# Minibinder variants against a bacterial plasmid stabilization system protein

The target is a plasmid stabilization system protein from bacteria.

Target sequence: MPQVIYTEESKQDLVRFANFLVANEAKEQARAVVTVILSHVKKLEEFPLIGRIYPIENKEFRELKIKYGSSGYVCLYSFDPMTDIVLVHAFRHQRELGYSAF

Starting binder: SKAEKEFEKSFKWFLDVRGGDPEALSVPVLVLMAVFTKDISIETFKKLFKKQARKERKEGKGIFKNMSDKEIEKFLDKLEKELKKFKKKQKKKQ

A model of the two together, with the target as the first chain:
């Protein structure tokens, strides 16, 4: 069963989302958003190929869309079937522009 | 205290989200716990964490049930690194 590993950038992205919601006095929403994101990412332990293919140069990345009410988040990840590792590279809010670096 | 209550709520939420799964203590969840307890020292955070982990072990539930005190301390040293990163970064945004 695949193991999910988070990069430092992806961890900073989760902190950024939570801090934004807490700064706007939405602590319960911050907990709920993190819960929903982690729940969707956990599904990659069973279905690592469920995300849409998102190629960058010669490497196959995948995007997993995560809906939360009228909001949406995206998880950028890769799966290596030789090591059985899902590597979570970044999270973005639906209104954020692309991925700045990998 | 207020920070202690927020820590206990975050710890309970963390256990509930993962259902006692070892990945429930994954770095992303622990980072988010630090956001809600940013006003306490790392020493106080470690003390509160040890208290809750020992409570879980005594009740025979969760990932701490088979961990020695030494293993809990090693886990906390890893978490301390992540907490320091986030506390340092939060200061620089000011």
């Amino acid at each position: 069963m695949p193991q999910v590993i988070y990069t430092e950038e992806s961890k900073q992205d989760l902190v950024r989302f939570a801090n934004f919601l807490v700064a706007n006095e939405a602590k319960e929403q911050a907990r709920a958003v993190v819960t929903v994101i982690l729940s969707h990412v956990k599904k990659l332990e069973e279905f690592p190929l469920i995300g849409r293919i998102y190629p960058i140069e010669n490497k196959e990345f995948r995007e997993l869309k995560i809906k939360y009410g009228s909001s949406g988040y995206v998880c950028l990840y890769s799966f290596d079937p030789m090591t059985d590792i899902v590597l979570v590279h970044a999270f973005r809010h639906q209104r954020e522009l692309g991925y700045s670096a990998f | 205290s207020k920070a202690e209550k927020e820590f206990e709520k975050s710890f309970k939420w963390f256990l509930d989200v993962r259902g006692g799964d070892p990945e429930a203590l994954s770095v992303p969840v622990l980072v988010l716990m630090a956001v809600f307890t940013k006003d306490i020292s790392i020493e106080t955070f470690k003390k509160l964490f040890k208290k809750q982990a020992r409570k879980e072990r005594k009740e025979g539930k969760g990932i701490f049930k088979n961990m020695s005190d030494k293993e809990i301390e090693k886990f906390l040293d890893k978490l301390e690194k992540e907490l320091k990163k986030f506390k340092k970064k939060q200061k620089k945004k000011q």

All structures and outcomes below are computed predictions, and none has been measured in the laboratory.

## Helix 2 beside the target's Tyr6 and Leu38

Step 1. What does P28A, in the binder's helix 2, do to the starting design?

Prediction: The modelled interaction gets much stronger. Binder Pro28 rests against the target's Tyr6, Leu14 and Leu38, whereas alanine only grazes Leu38. Binder Trp13 loses target Val34, but binder Glu23 now meets target Ile5 and Tyr6 and hydrogen-bonds to the Tyr6 backbone. Removing the rigid ring may let the binder settle against this strand. This variant becomes the working design.

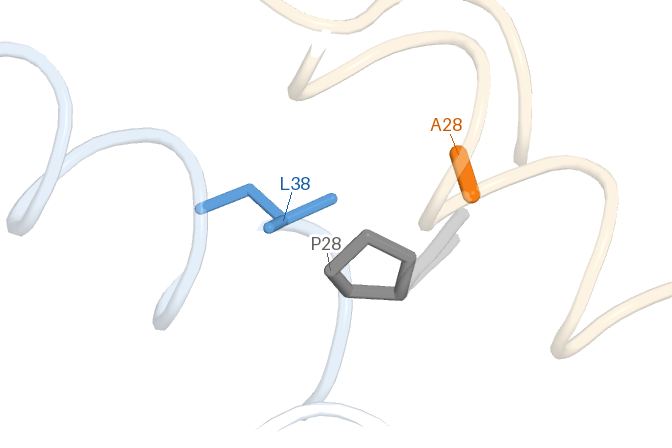
P28A beside target Leu38, with the old binder laid onto the new pose, the old side chain gray, the new one orange and the target residue blue. Dashes in these pictures mark polar contacts in a single prediction; a bond that most other predictions lack is treated as absent in the text.

Step 2. How does the neighbouring mutation V27I fare?

Prediction: The variant is predicted to bind far worse. Binder Val27 nestles among the target's Tyr6, Lys11 and Leu38, and with isoleucine the binder cannot be placed reliably. The site may lack room for even one more carbon. Valine stays.

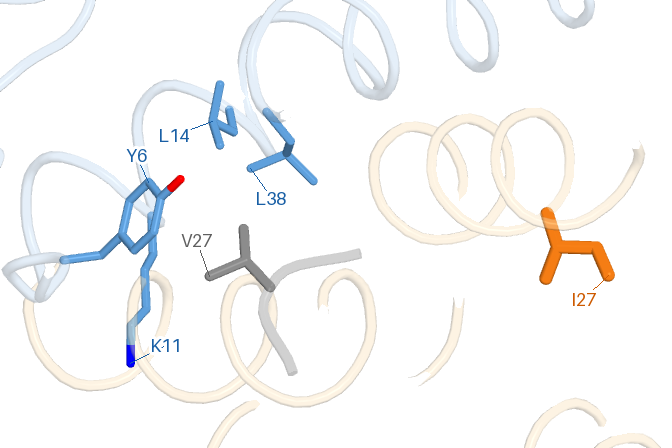
V27I laid onto the earlier design's pose, with target Tyr6, Lys11, Leu14 and Leu38.

## Around the target's Arg31 and Val15

Step 3. What follows from W13L+G19E+F86A, in helix 1, a loop and helix 4 respectively?

Prediction: The modelled interaction gets much weaker, and the working design is unchanged. Beforehand, binder Trp13 lies against target Arg31, Gly19 skims target Lys42, and Phe86 covers target Lys11, Gln12 and Val15. Afterwards no trustworthy complex emerges. Losing two aromatic surfaces is a plausible cause, but no single mutation can be blamed.

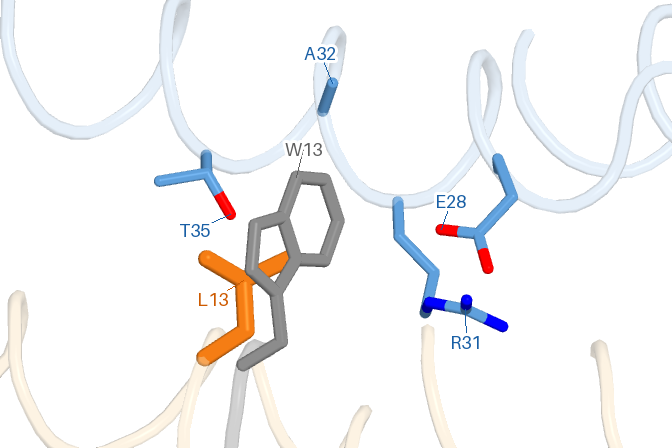
The W13L site, with target Glu28, Arg31, Ala32 and Thr35.

Step 4. What happens with E6H in helix 1?

Prediction: This design is predicted to bind worse. Binder Glu6 forms a salt bridge with target Arg31, while histidine leans on that arginine and hydrogen-bonds to it. A mostly neutral ring may be a poorer partner for the positive charge in this arrangement, though that reading is tentative. Glu6 is retained.

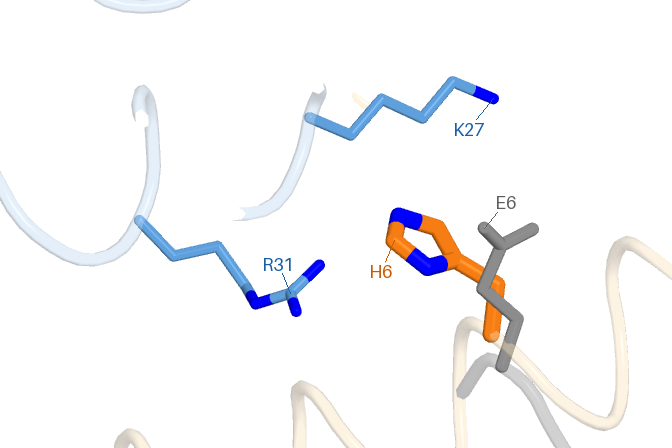
E6H alongside the target's Lys27 and Arg31.

Step 5. And E6K+A34I+K89R, spread over helices 1, 2 and 4?

Prediction: Computed binding is far worse, so all three are dropped. In the working design, Glu6 pairs with target Arg31, Ala34 sits against target Val15, and Lys89 forms a salt bridge with target Glu8. The variant has no dependable bound arrangement. Lysine might repel Arg31, or isoleucine might crowd Val15, but the effects cannot be separated.

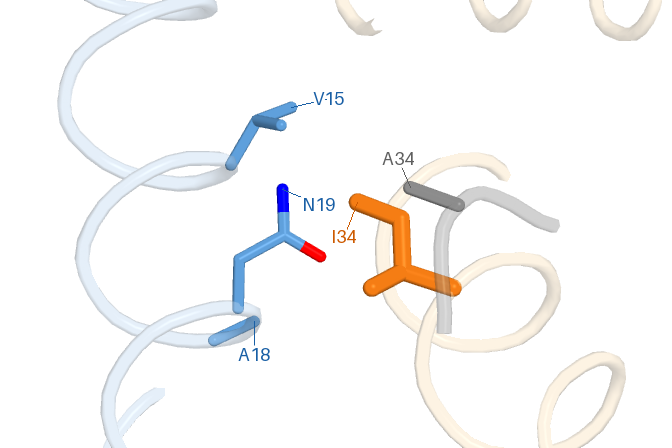
The A34I site, with target Val15, Ala18 and Asn19.

Step 6. What does a larger aromatic ring do in helix 1, with F14W?

Prediction: The modelled interaction stays about the same. Binder Phe14 presses on target Arg31 and Val34, whereas tryptophan only brushes these and Thr35. Binder Glu23 also leaves target Ile5, and binder Lys85 loses its salt bridge to target Glu8. The contacts do not explain why these losses cost so little. Phe14 remains in the working design.

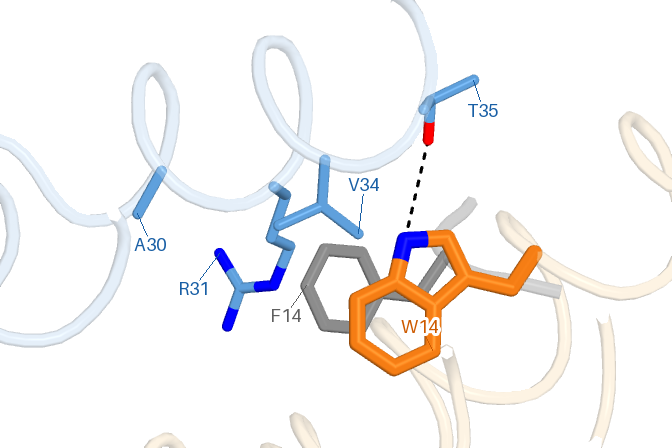
F14W near target Ala30, Arg31, Val34 and Thr35.

Step 7. How does helix 2 respond to V35I?

Prediction: The variant is expected to bind about as well as the working design. Binder Val35 contacts target Val22, and isoleucine also reaches the target's Ala18, Lys27, Ala30 and Arg31. Binder Phe86 gains target Glu8 as well. There seems to be room for the extra carbon, yet touching more of the target brings no clear benefit. The mutation is not kept.

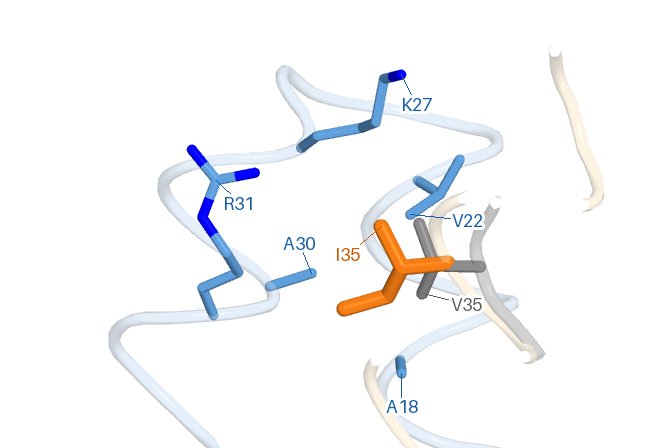
V35I among target Ala18, Val22, Lys27, Ala30 and Arg31.

## Helices 1, 2 and 4 across the target's face

Step 8. What comes of adding a hydroxyl near the start of helix 2, with A24S?

Prediction: Modelled binding is essentially unchanged, and Ala24 stays. Both side chains make only glancing contact with target Tyr6 and Leu38. The salt bridge from binder Glu6 to target Arg31 disappears without evident cost, which suggests that its loss alone does not explain step 4.

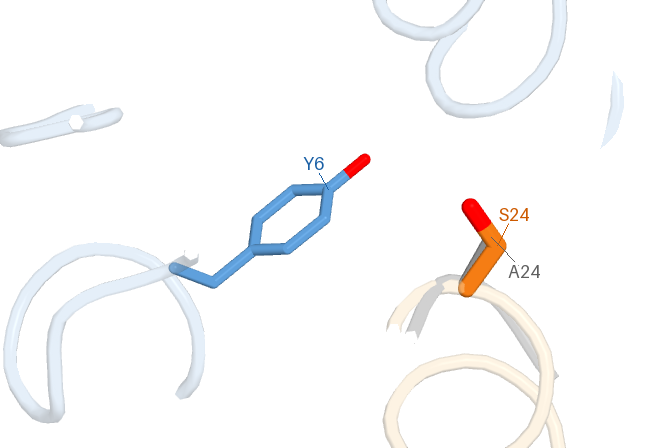
A24S next to the target's Tyr6.

Step 9. What is the effect of S10Q in helix 1?

Prediction: The modelled interaction gets weaker. Binder Ser10 touches target Arg31 and hydrogen-bonds to it, while glutamine keeps the contact without the bond. The longer side chain probably puts its polar end out of position. The working design keeps serine.

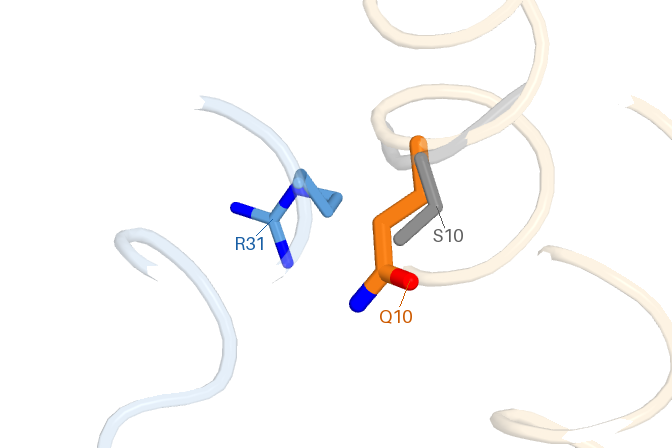
S10Q with the target's Arg31.

Step 10. How does F86D, in helix 4, compare with the working design?

Prediction: It is predicted to bind much worse and is set aside. Binder Phe86 spreads over target Lys11, Gln12 and Val15. Aspartate holds on to just Gln12, adding a hydrogen bond, and puts a negative charge near target Glu8. Lost nonpolar contact and charge repulsion likely outweigh the new bond.

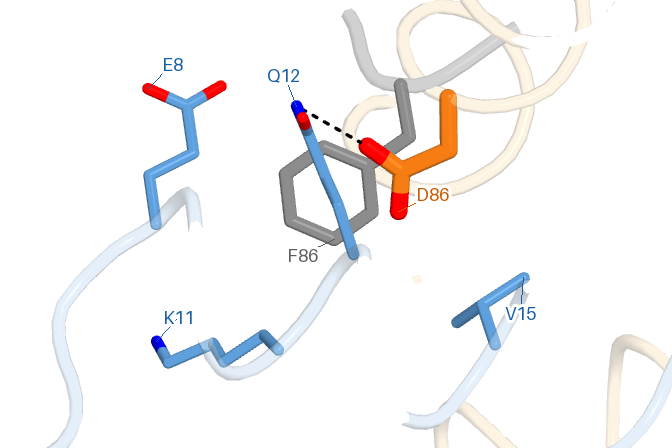
F86D facing target Glu8, Lys11, Gln12 and Val15.

Step 11. What happens when helices 1 and 2 change together, in W13E+F14I+K38P?

Prediction: The combination is predicted to bind far better. Binder Trp13 lies on target Arg31, whereas its glutamate replacement just reaches Thr35. At binder position 14, isoleucine keeps target Val34 and lets go of Arg31. At binder position 38, lysine's contact with target Asn19 gives way to proline's with Val22.

Elsewhere, binder Val17 gains target Ser39, binder Arg18 gains target Leu38 as binder Val27 loses it, and binder Val35 trades target Val22 for Ala30. Smaller side chains may let the helices reseat, but the credit belongs to the set. All three mutations enter the working design.

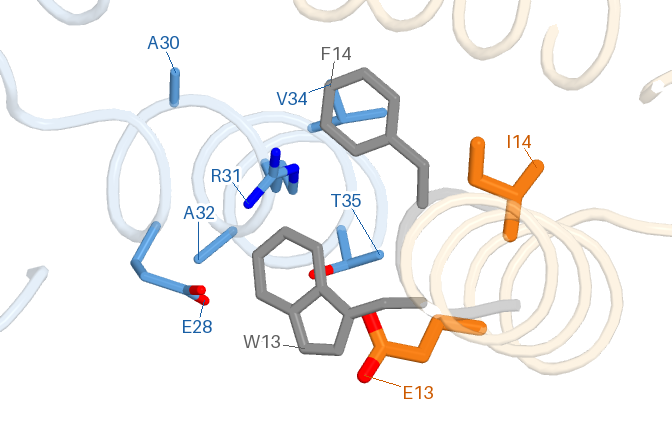
W13E and F14I, with target Glu28, Ala30, Arg31, Ala32, Val34 and Thr35.

Step 12. What does a neutral amide do in helix 4, with F86N?

Prediction: Binding weakens in the model. Binder Phe86 now lies across target Glu8, Lys11 and Gln12. Asparagine contacts Gln12 and Val15 instead, and binder Lys85 loses its salt bridge to target Glu8. Since no charge is introduced, the ring itself appears to matter, and it stays.

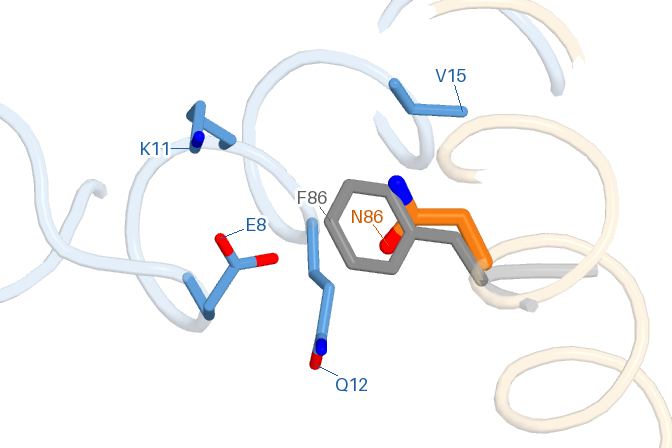
F86N beside target Glu8, Lys11, Gln12 and Val15.

Step 13. How does A28I play out in helix 2?

Prediction: The modelled interaction becomes far weaker. Binder Ala28 lightly touches target Val34 and Leu38. Isoleucine sits firmly on Leu38, but binder Val31, Pro38 and Leu83 lose target Leu14, Val22 and Val15, respectively. Together with step 1, this suggests that bulk here holds the two surfaces apart. Alanine is kept.

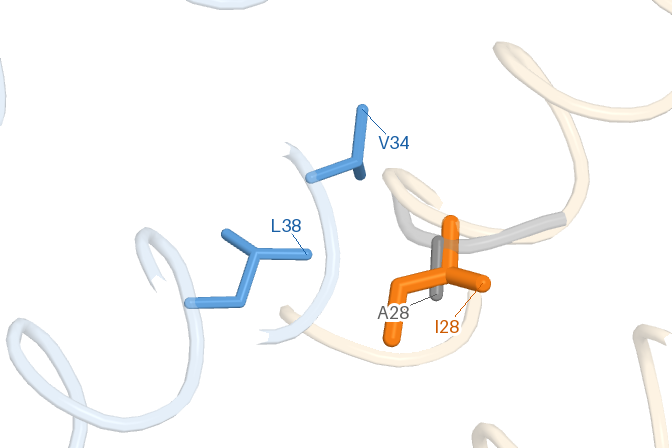
A28I with target Val34 and Leu38.

Step 14. What about serine in helix 4, with F86S?

Prediction: Much worse binding is predicted, so Phe86 remains. The ring's contacts with target Glu8, Lys11 and Gln12 shrink to a hydrogen bond with Gln12, and binder Glu82 comes near the like-charged target Glu8. In helix 1, binder Val17 leaves target Ser39, and binder Arg18 loses its contact with target Leu38 and its charge proximity to Lys42. Such distant changes suggest that the ring helps position the whole binder.

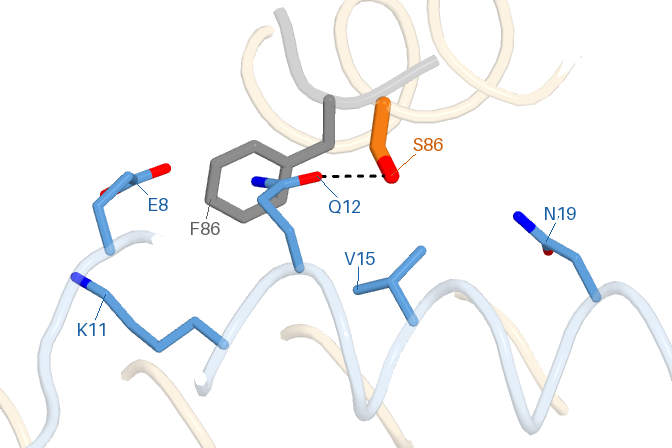
F86S near target Glu8, Lys11, Gln12, Val15 and Asn19.

## Helix 1 along the target's Val34 to Glu45

Step 15. What does I14W do to the working design?

Prediction: It weakens the modelled interaction. Binder Ile14 rests on target Val34, while tryptophan finds no lasting partner. Binder Val17 also loses target Leu38, and binder Val35 loses target Ala30. Tryptophan matches phenylalanine in step 6, but the rearranged interface seems to suit the more compact isoleucine, which stays.

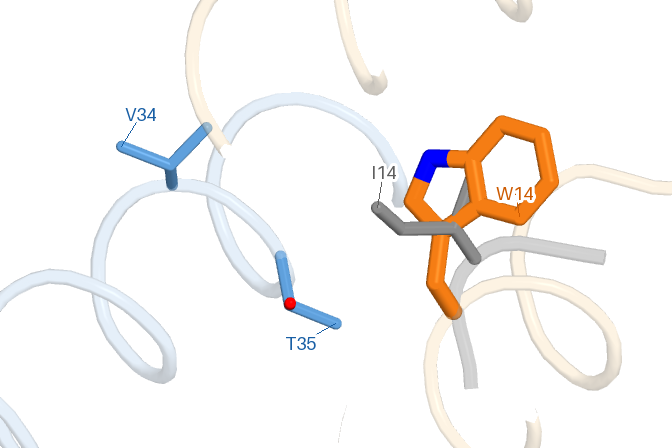
I14W alongside target Val34 and Thr35.

Step 16. What results from shortening a helix 1 side chain with R18A?

Prediction: The variant is predicted to bind better and becomes the working design. Binder Arg18 contacts target Leu38 and Lys42 and forms a salt bridge with Glu45, but its positive charge sits close to that of Lys42. Alanine merely grazes Lys42. Relief from repulsion, or from confining a long flexible side chain, may be worth more than the salt bridge.

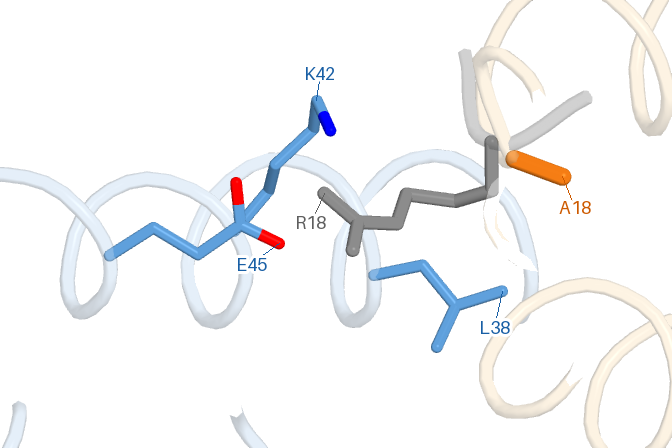
R18A with target Leu38, Lys42 and Glu45.

Step 17. How does a negative charge fare at the same position, in A18E?

Prediction: The modelled interaction gets weaker. Glutamate could in principle pair with target Lys42, which alanine only skims, but it makes just faint contact with Lys42 and Leu38 and no salt bridge. Binder Val35 also loses target Arg31. Alanine outranks residues of either charge here, perhaps because small size matters more, and it is retained.

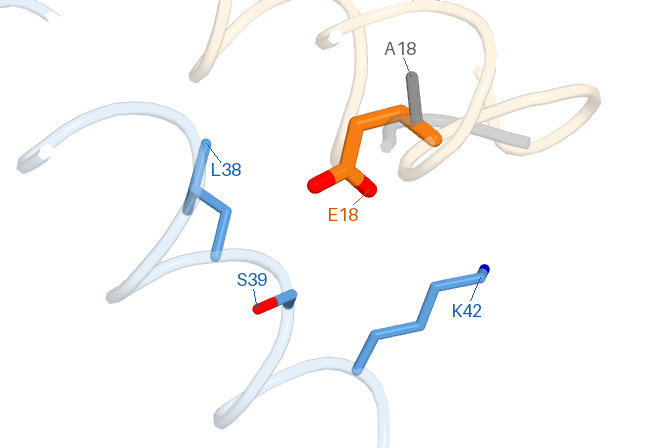
A18E near target Leu38, Ser39 and Lys42.

## Opposite the target's Lys11 and Arg31

Step 18. What is the effect of L30F in helix 2?

Prediction: This design is predicted to bind far worse. Binder Leu30 fits against target Lys11 and Val15, and phenylalanine keeps only Val15. Along the same helix, binder Val31, Val35 and Pro38 lose target Leu14, Ala30 and Val22, respectively. The rigid ring probably pushes the helix out of place. Leucine stays.

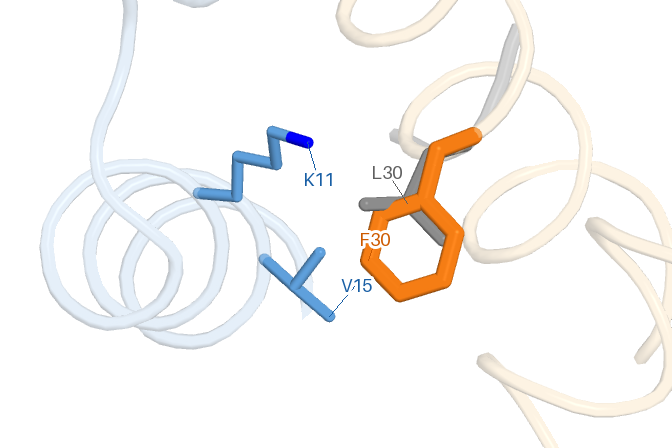
L30F facing target Lys11 and Val15.

Step 19. What does E6L do in helix 1?

Prediction: The computed interaction hardly changes. In this working design, Glu6 is only in marginal contact with target Arg31, so there is no salt bridge to lose. Leucine lies against the arginine without clear benefit and is not adopted.

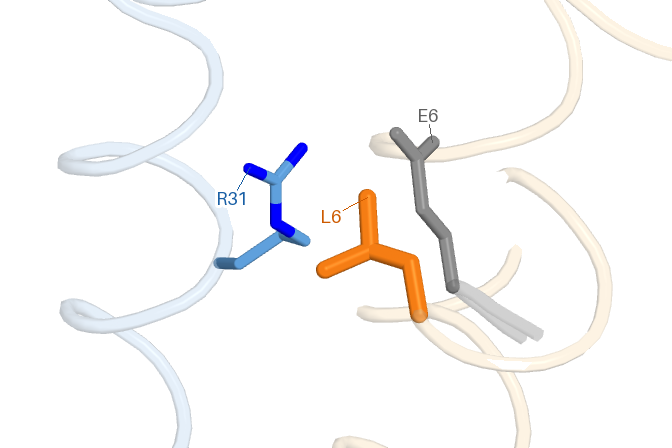
E6L beside the target's Arg31.

## The whole interface

The best design overall carries W13E+F14I+R18A+P28A+K38P. It is predicted to bind far better than the starting binder, and its interface is modelled with confidence.

Final binder: SKAEKEFEKSFKEILDVAGGDPEALSVAVLVLMAVFTPDISIETFKKLFKKQARKERKEGKGIFKNMSDKEIEKFLDKLEKELKKFKKKQKKKQ

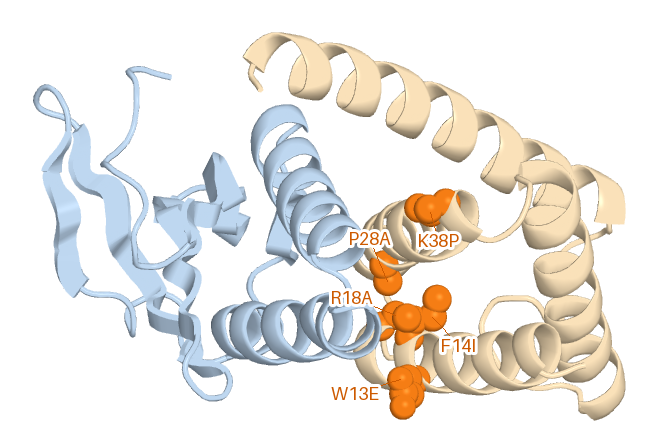
The whole final complex, with the target pale blue, the binder pale orange and the side chains that differ from the start as orange spheres.

The predictions favor a closely fitted nonpolar face on binder helix 2: Val27 on target Tyr6 and Lys11, Leu30 on target Lys11 and Val15, Val31 on target Leu14 and Val34, and a small alanine at position 28. Binder Val35 and Phe36 extend this face to target Arg31, and Pro38 to target Val22. In helix 4 they favor aromatic Phe86, spanning target Glu8, Lys11, Gln12 and Val15, over every polar replacement tried.

Polar contacts border this core in the model, although no step isolates their value. Binder Glu23 hydrogen-bonds to the backbone of target Tyr6, and binder Asp39, Glu82 and Lys85 pair with target Lys27, Lys11 and Glu8, respectively.

In binder helix 1, where Val17 meets target Thr35 and Leu38, the predictions prefer compact side chains: serine over glutamine at 10, isoleucine over tryptophan at 14, and alanine over arginine or glutamate at 18. Above all, they argue against extra bulk at binder positions 27, 28 and 30, and against trading the Phe86 ring for a hydrogen bond.